Mutating a minibinder against an SDR family oxidoreductase

The target is an SDR family NAD(P)-dependent oxidoreductase from an Elusimicrobiota bacterium.

Target sequence: MKIENSVIAITGAGRGMGRAYASCFAKAGARLSLCARTAADLESAAQEAVKRSSLGRDAVLTQILDITDRQGAVQWIRETVRRFGRIDVLINNAGLLGARAPLYDYPEDVWKSVMDANVNGLFWVTKACLKETMLKQGSGLIVNISSGVGRVGKPNWGAYAASKFALEGINQVLANELREKGIISIAFNPEGTRTKMRADAYPQEDPETLKTPEQLAEVLAKFIPRLTINDSGKSFDYKDIQ

Starting binder sequence: MEEWEKLLLEFLKRFVKENEKTKGDEFDEELFWKLFAEYRKEAKGLPSEEKEDFEEFLEIQADQGDLNAIKRFAKNLE

Predicted starting complex, target first:
Amino acid sequence: MKIENSVIAITGAGRGMGRAYASCFAKAGARLSLCARTAADLESAAQEAVKRSSLGRDAVLTQILDITDRQGAVQWIRETVRRFGRIDVLINNAGLLGARAPLYDYPEDVWKSVMDANVNGLFWVTKACLKETMLKQGSGLIVNISSGVGRVGKPNWGAYAASKFALEGINQVLANELREKGIISIAFNPEGTRTKMRADAYPQEDPETLKTPEQLAEVLAKFIPRLTINDSGKSFDYKDIQ
Amino acid sequence: MEEWEKLLLEFLKRFVKENEKTKGDEFDEELFWKLFAEYRKEAKGLPSEEKEDFEEFLEIQADQGDLNAIKRFAKNLE
Repeated sequence: MKIENSVIAITGAGRGMGRAYASCFAKAGARLSLCARTAADLESAAQEAVKRSSLGRDAVLTQILDITDRQGAVQWIRETVRRFGRIDVLINNAGLLGARAPLYDYPEDVWKSVMDANVNGLFWVTKACLKETMLKQGSGLIVNISSGVGRVGKPNWGAYAASKFALEGINQVLANELREKGIISIAFNPEGTRTKMRADAYPQEDPETLKTPEQLAEVLAKFIPRLTINDSGKSFDYKDIQ
Repeated sequence: MEEWEKLLLEFLKRFVKENEKTKGDEFDEELFWKLFAEYRKEAKGLPSEEKEDFEEFLEIQADQGDLNAIKRFAKNLE
């Protein structure tokens, strides 16, 4: 598939890497559907995407949404399909980091919140995307934003690590169920990035040791068109696809 | 409690208090990084693998803009 003229839905698009994906895909000629919890962040990300887009403001749809709101997630996907007719790529980027604590002292309310956002919310959005459009299309790509702690548990990263292991499992289930239906699901670990604000806190850090969010987004944008059904179910690291 | 942990807790308490004044319940990213840089300067001579892991965790929280998670993190460090 090509990024140009594709319809790309992104969760957690208001800041950080999600915002960078939105900006990069807009520049590459995609139509975007963006959701985020914070109205101001989402509007700012949308304005940047519109500025970068040759297609204008009609190419960018926004929805203020906490993806743990199941009905809200369904309505966002329906509105995306109503406006753009399809979804070619879903980027499951929204998530919560949670607390830093050993599991035996891990706050239970935080555990529930992380699992609800990173696992249940991802599931609500993904299920809606499949049911509303990708299954009928017989095509689509789901990119699940993972982490190194989705492969190897680290002390004190409790709910986050567990949620990313679950995401890796969901990715494999999706791939094995959907391969015959022409739909690809992958996991992608973006690794660390260097922001302008981080640079101020680390004045002696070589700026060439970490990529920027823009560089990350460019690499992913070049990688997506190369994916085939044989890649479905794989889990990629940034360092391996650049 | 190690010296870097005391400095980190002091930074977090100050951030939470000042963030309430500037943006209430919204995350003040500029304030966070300003105060974090001051903490980093004070903690520079206190090497620890655990310190670096804590700092990584906080940087991710700041990138997500999750004020409530940062408040909870500060409470748990006490």

All structures and binding outcomes here come from computation, with nothing measured.

1. The first variant combines E50D and E56D in the binder's third helix. E50 only grazes target R100, while E56 forms a salt bridge with target K154 and lies against W157. The pair is predicted to bind more weakly than the starting design, which remains the running best. No reliable bound arrangement emerges. Aspartate keeps the charge but is one carbon shorter, so lost reach is a possible cause.

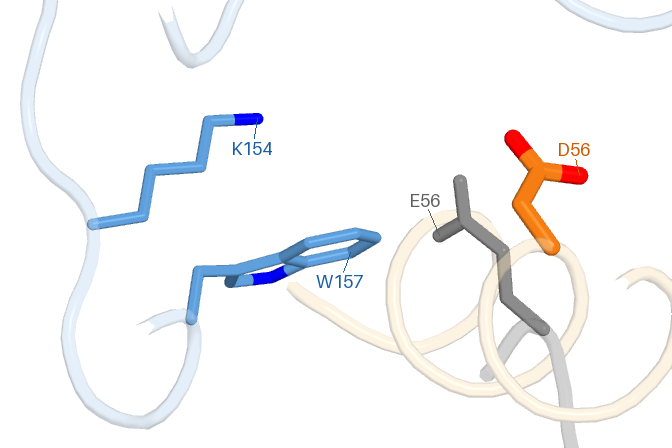
Binder mutation E56D beside target K154 and W157, with the old side chain in gray, the new one in orange and target residues in blue. Each close-up shows one of several predicted models, with close polar atoms joined by dashes; the description keeps to bonds found in a majority of the models.

2. Next come K44R, F54Y and R72L. Binder K44 brushes target Q204, F54 rests on target R100, and R72 leans on target V110. Together they are expected to hurt and are dropped. The variant's placement is uncertain, so its contacts cannot tell us which mutation matters.

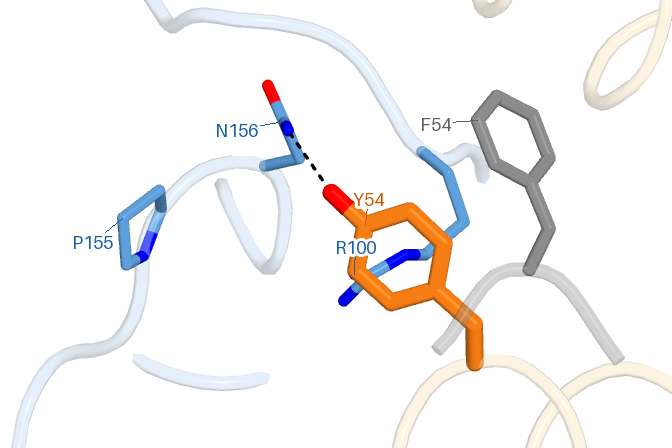
Binder mutation F54Y with target R100, P155 and N156.

3. This variant carries D53Q, F54E and A62W. Binder D53 pairs with target R100 and K154 and hydrogen-bonds to W157. F54 lies against target R100, and A62 hardly reaches target R15. The set comes out behind in the prediction and is discarded. It has no dependable docking position. Removing a charge partner and an aromatic ring from the same patch could be costly, though the bulky new tryptophan may also contribute.

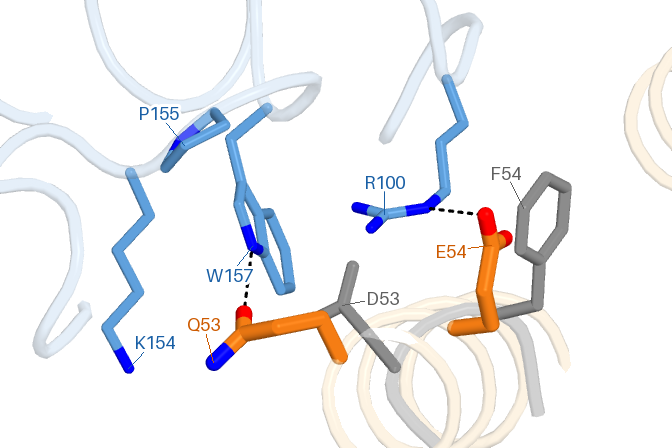
Binder mutations D53Q and F54E near target R100, K154, P155 and W157.

4. W4I is paired with F57M. Binder W4, in the first helix, makes no lasting target contact, while F57, in the third, covers target L97, G98, A99, R100 and W157. The variant is predicted to bind more tightly and becomes the running best. I4 also stays off the target. M57 retains L97, R100 and W157, gives up G98 and A99, and adds N156. Binder E50 replaces D53 as a salt-bridge partner of target R100, I60 reaches target Y160, and D63 meets target G16, while the E29 contact with target M197 and the W33 contact with target A201 disappear. Flexible methionine may let the helix settle better than a rigid ring does, but an indirect effect of W4I cannot be excluded.

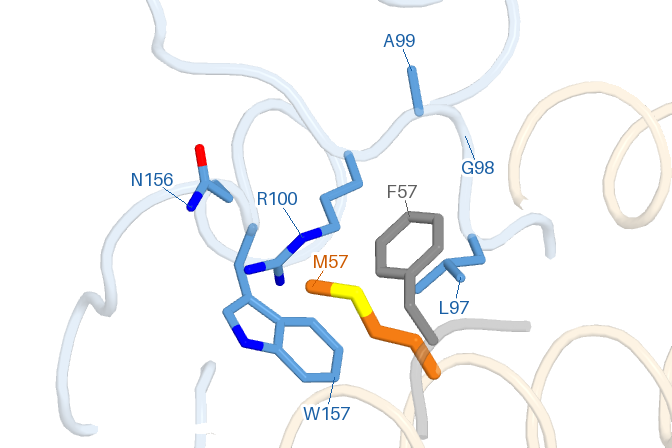
Binder mutation F57M among target L97, G98, A99, R100, N156 and W157.

5. E29A is tested alone. In the running best, this glutamate in the binder's second helix forms a salt bridge with target R15. The mutation is expected to reduce affinity sharply and is not kept. The model no longer places the binder with any certainty. Alanine has neither the charge nor the length to engage arginine, which suggests that this ion pair is an important anchor.

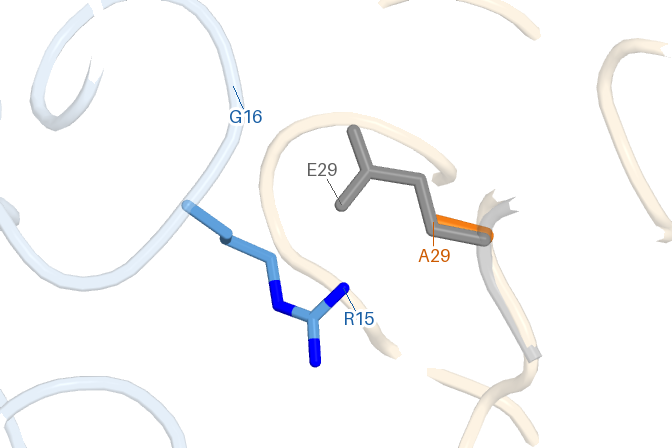
Binder mutation E29A near target R15 and G16, with the variant overlaid on the earlier design's pose.

6. Here the mutations are R40K and D53F. Binder R40 lies along target Y202, and D53 forms a salt bridge with target K154. The combination is predicted to be very damaging, so the running best stands. No trustworthy complex results. Phenylalanine cannot balance the charge on K154, and lysine lacks arginine's flat guanidinium group for resting against a ring. Either could matter.

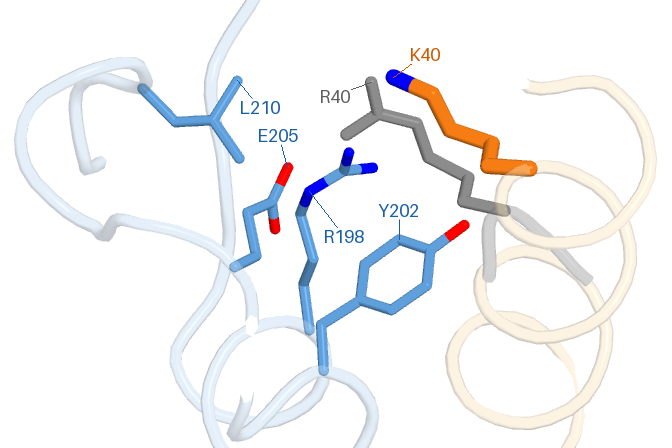
Binder mutation R40K with target R198, Y202, E205 and L210.

7. E50M, D53A and G65N go in together. Binder E50 and D53 form salt bridges with target R100 and K154 respectively, and the loop residue G65 skims target R15. The variant comes out far behind in the prediction and is set aside. Its binding mode is unresolved. Stripping two acids from a positively charged patch is a plausible cause, although replacing a loop glycine could also strain the backbone.

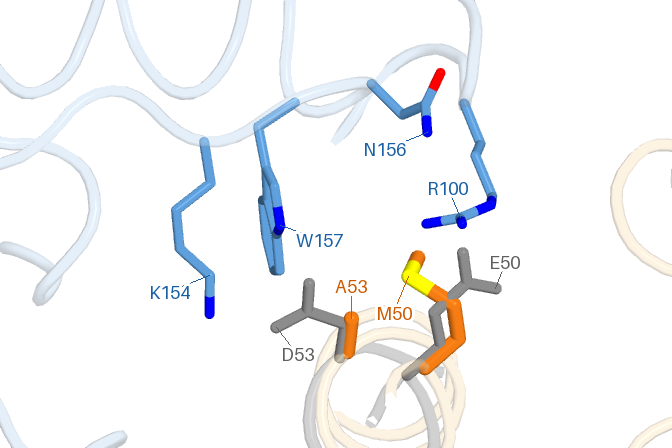
Binder mutations D53A and E50M near target R100, K154, N156 and W157, with the variant overlaid on the earlier design's pose.

8. The next variant has E52V and E59N, both in the third helix. Binder E52 has no consistent partner on the target, and E59 just grazes target R194. The pair is predicted to be tolerated, with essentially no change, and the running best stays as it is. V52 remains out of contact, while N59 hydrogen-bonds to target R198 and the backbone of T193. Binder E29 regains target M197, A37 loses target A201, and binder R40 comes close to the similarly charged target R198. These gains and losses may roughly cancel.

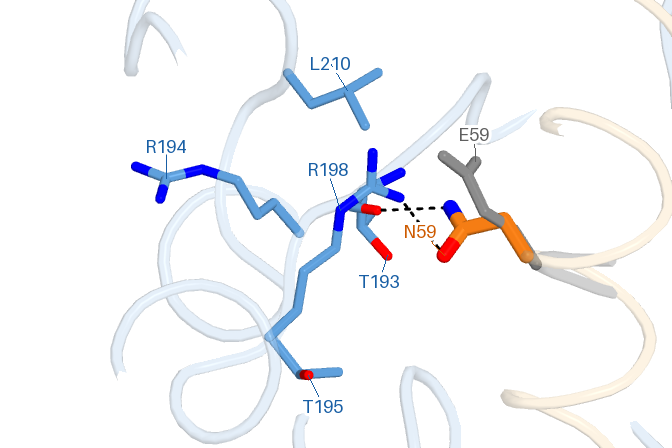
Binder mutation E59N with target T193, R194, T195, R198 and L210.

9. F54H comes with I60V. Binder F54 sits against target R100, and I60 nestles among target L97, W157 and Y160. This variant is predicted to bind much more weakly and is not carried forward. The model finds no convincing placement. Both replacements are smaller and histidine is more polar, so reduced hydrophobic coverage is a reasonable guess.

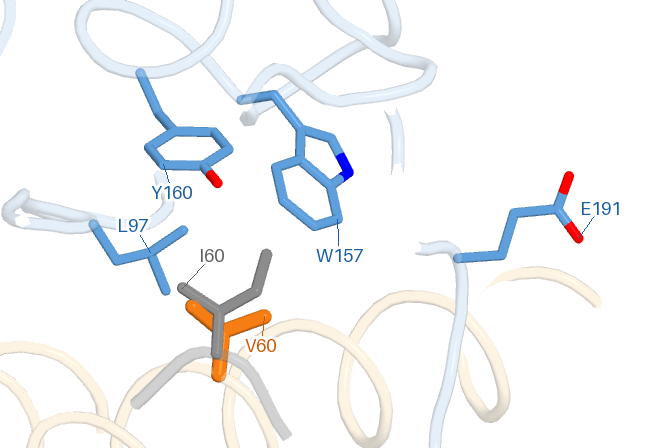
Binder mutation I60V with target L97, W157, Y160 and E191.

10. Q64E is a single mutation at the end of the third helix. Binder Q64 lies over target G95, L96 and L97 and hydrogen-bonds to the backbones of G95 and L97. It is expected to enhance affinity greatly and joins the running best. The binder shifts, with E64 keeping the L96 contact and the bond to the L97 backbone. Binder E5 gains a salt bridge with target R100, while A37 leaves target A201 and D63 loses its bond to the backbone of target M17. The local contacts alone do not explain so large a gain. A negative charge may suit surroundings that include target R15 and R37, and the new seating may help too.

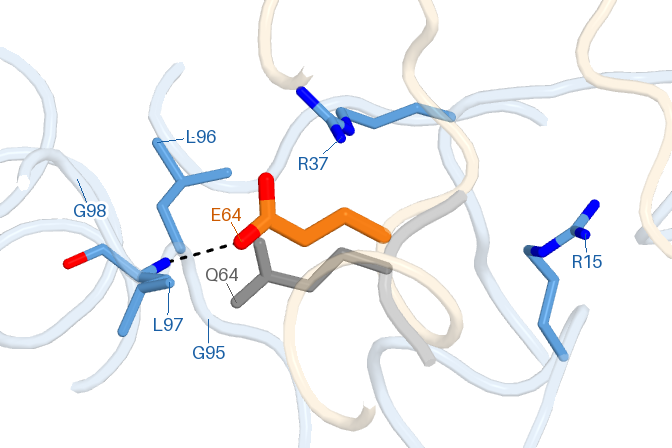
Binder mutation Q64E with target R15, R37 and the G95 to G98 loop.

11. Now R40M is combined with E64K. Binder R40 has no persistent target contact at this stage, while E64 touches target L96 and bonds to the L97 backbone. The pair is expected to hurt and is dropped. The binder moves again: M40 meets target T195, and K64 touches target G95 and bonds to the backbone of N93. Binder W33 reaches target R194 and D63 recovers its bond to target M17, but the salt bridge from binder E5 to target R100 goes. Reversing the charge at 64 may undo the favorable seating, though R40M could share responsibility.

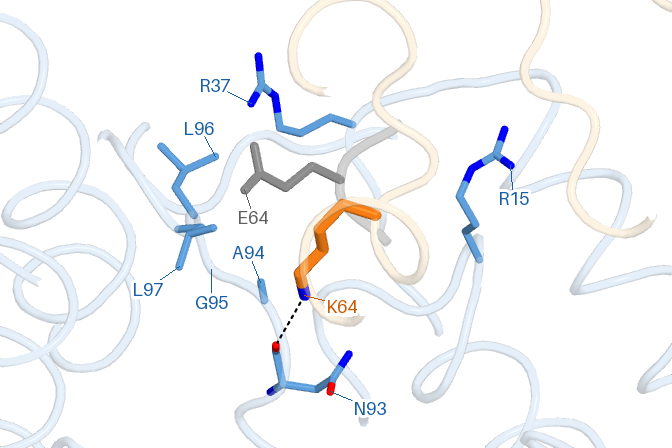
Binder mutation E64K with target R15, R37 and N93 through L97.

12. This variant brings W33Y, F54Q and E64N. Binder W33 covers target T195 and M197, F54 rests on target R100, and E64 holds target L96 and the L97 backbone. The prediction puts it far behind the running best, and it is discarded. Where it binds is unclear. It shrinks one aromatic side chain, removes another and neutralizes the acid at 64, so several losses may add up.

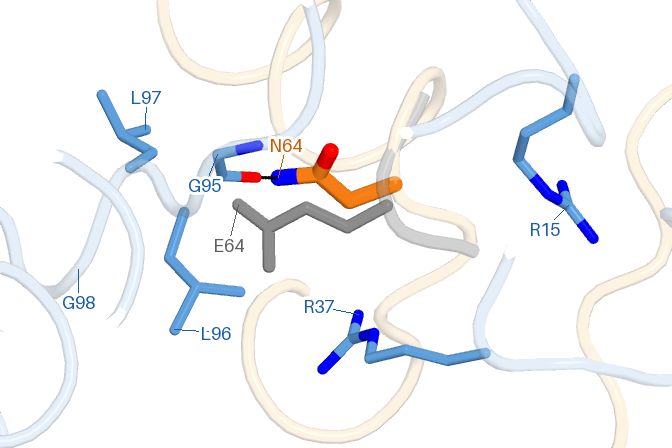
Binder mutation E64N with target R15, R37, G95, L96, L97 and G98.

13. K21E, E59D and Q61L are made together. Binder K21, in the first helix, has no regular target contact. E59 bonds to the backbone of target T193 and lies against R194, and Q61 touches target L97. The set is predicted to be strongly advantageous and becomes the running best. E21 stays off the interface, D59 forms a salt bridge with target R198, and L61 keeps the L97 contact. Binder F36 also gains target Y202. Leucine plausibly makes a better hydrophobic partner for L97, and aspartate supplies an ion pair that the similarly sized N59 of variant 8 could not. None of the three is isolated, so the credit belongs to the set.

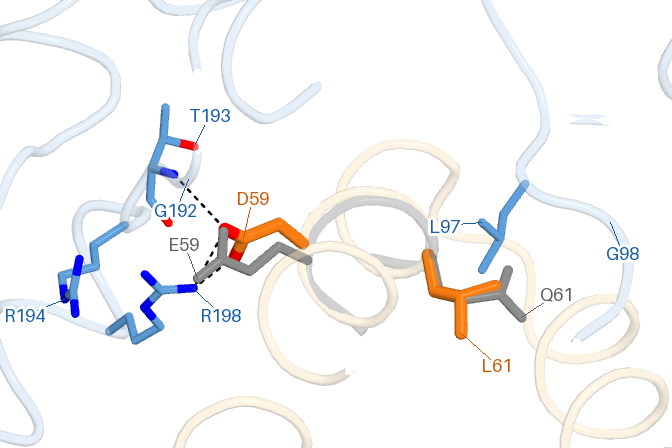
Binder mutations E59D and Q61L with target L97, G98, G192, T193, R194 and R198.

14. Next are E50A, E64G and D66E. Binder E50 pairs with target R100, E64 engages target L96 and the L97 backbone, and the loop residue D66 pairs with target R37. The variant is expected to reduce affinity and is not adopted. E66 preserves the R37 salt bridge, but A50 loses contact and G64 only brushes target R15. Binder D53 also loses its hydrogen bond to target W157. The two deleted glutamate side chains are the likelier cause.

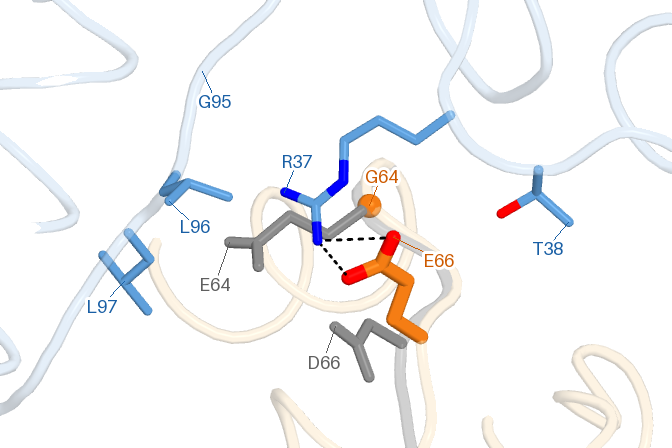
Binder mutations E64G and D66E with target R37, T38, G95, L96 and L97.

15. E29Q is paired with E64Y. Binder E29 forms the salt bridge with target R15, and E64 contacts target L96 and the L97 backbone. The variant is predicted to bind far more weakly, leaving the running best unchanged. Q29 makes only glancing contact with target R15 and G16, while Y64 lies on target G95 and L96 without the backbone bond. In line with variants 5 and 10, both positions seem to prefer a negative charge.

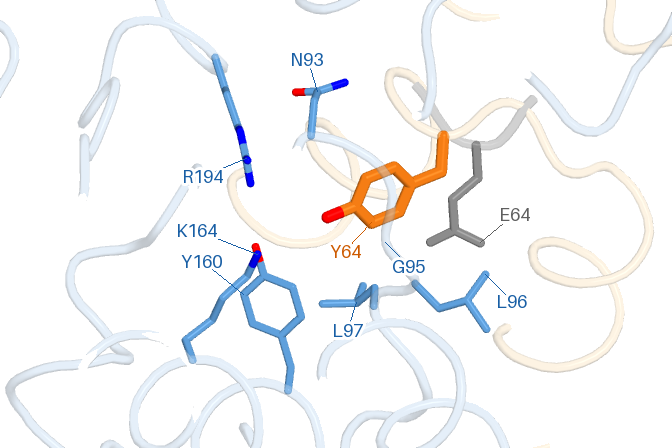
Binder mutation E64Y with target N93, G95, L96, L97, Y160, K164 and R194.

The overall best is variant 13, which carries W4I, K21E, F57M, E59D, Q61L and Q64E. It is predicted to bind much more tightly than the starting design, with a confidently modelled interface.

Final binder sequence: MEEIEKLLLEFLKRFVKENEETKGDEFDEELFWKLFAEYRKEAKGLPSEEKEDFEEMLDILADEGDLNAIKRFAKNLE

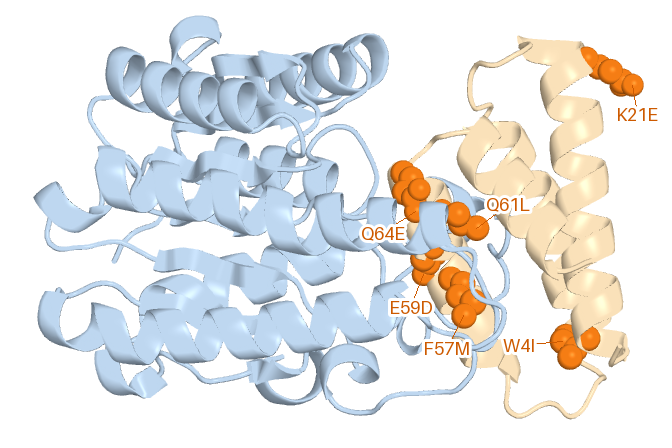
The whole final complex, with the target in pale blue, the binder in pale orange and side chains that differ from the start as orange spheres.

For this target, the predictions favor a hydrophobic center surrounded by acids. Binder M57, I60, L61 and F73 gather around target L97, with M57 and I60 also reaching W157. F54 rests on target R100, and W33 and F36 cover the target's T195 to Y202 stretch. A flexible nonpolar side chain appears to suit position 57 and aliphatic ones 60 and 61, while 33 and 54 appear best left as large aromatics, though all of this rests on combined mutations.

The clearest predicted preferences, each supported by a single mutation, are for glutamate at binder 29, facing target R15, and at binder 64, against the target's L96 and L97 loop. The other modelled ion pairs include binder E5 and E50 with target R100, D53 with K154, D59 with R198, and D66 with R37.

The predictions argue against neutralizing or reversing the acids at binder 29, 53 and 64, making 54 more polar, or trimming the hydrophobic center. Extra contacts alone are no guarantee of tighter predicted binding, as the new hydrogen bonds of N59 show.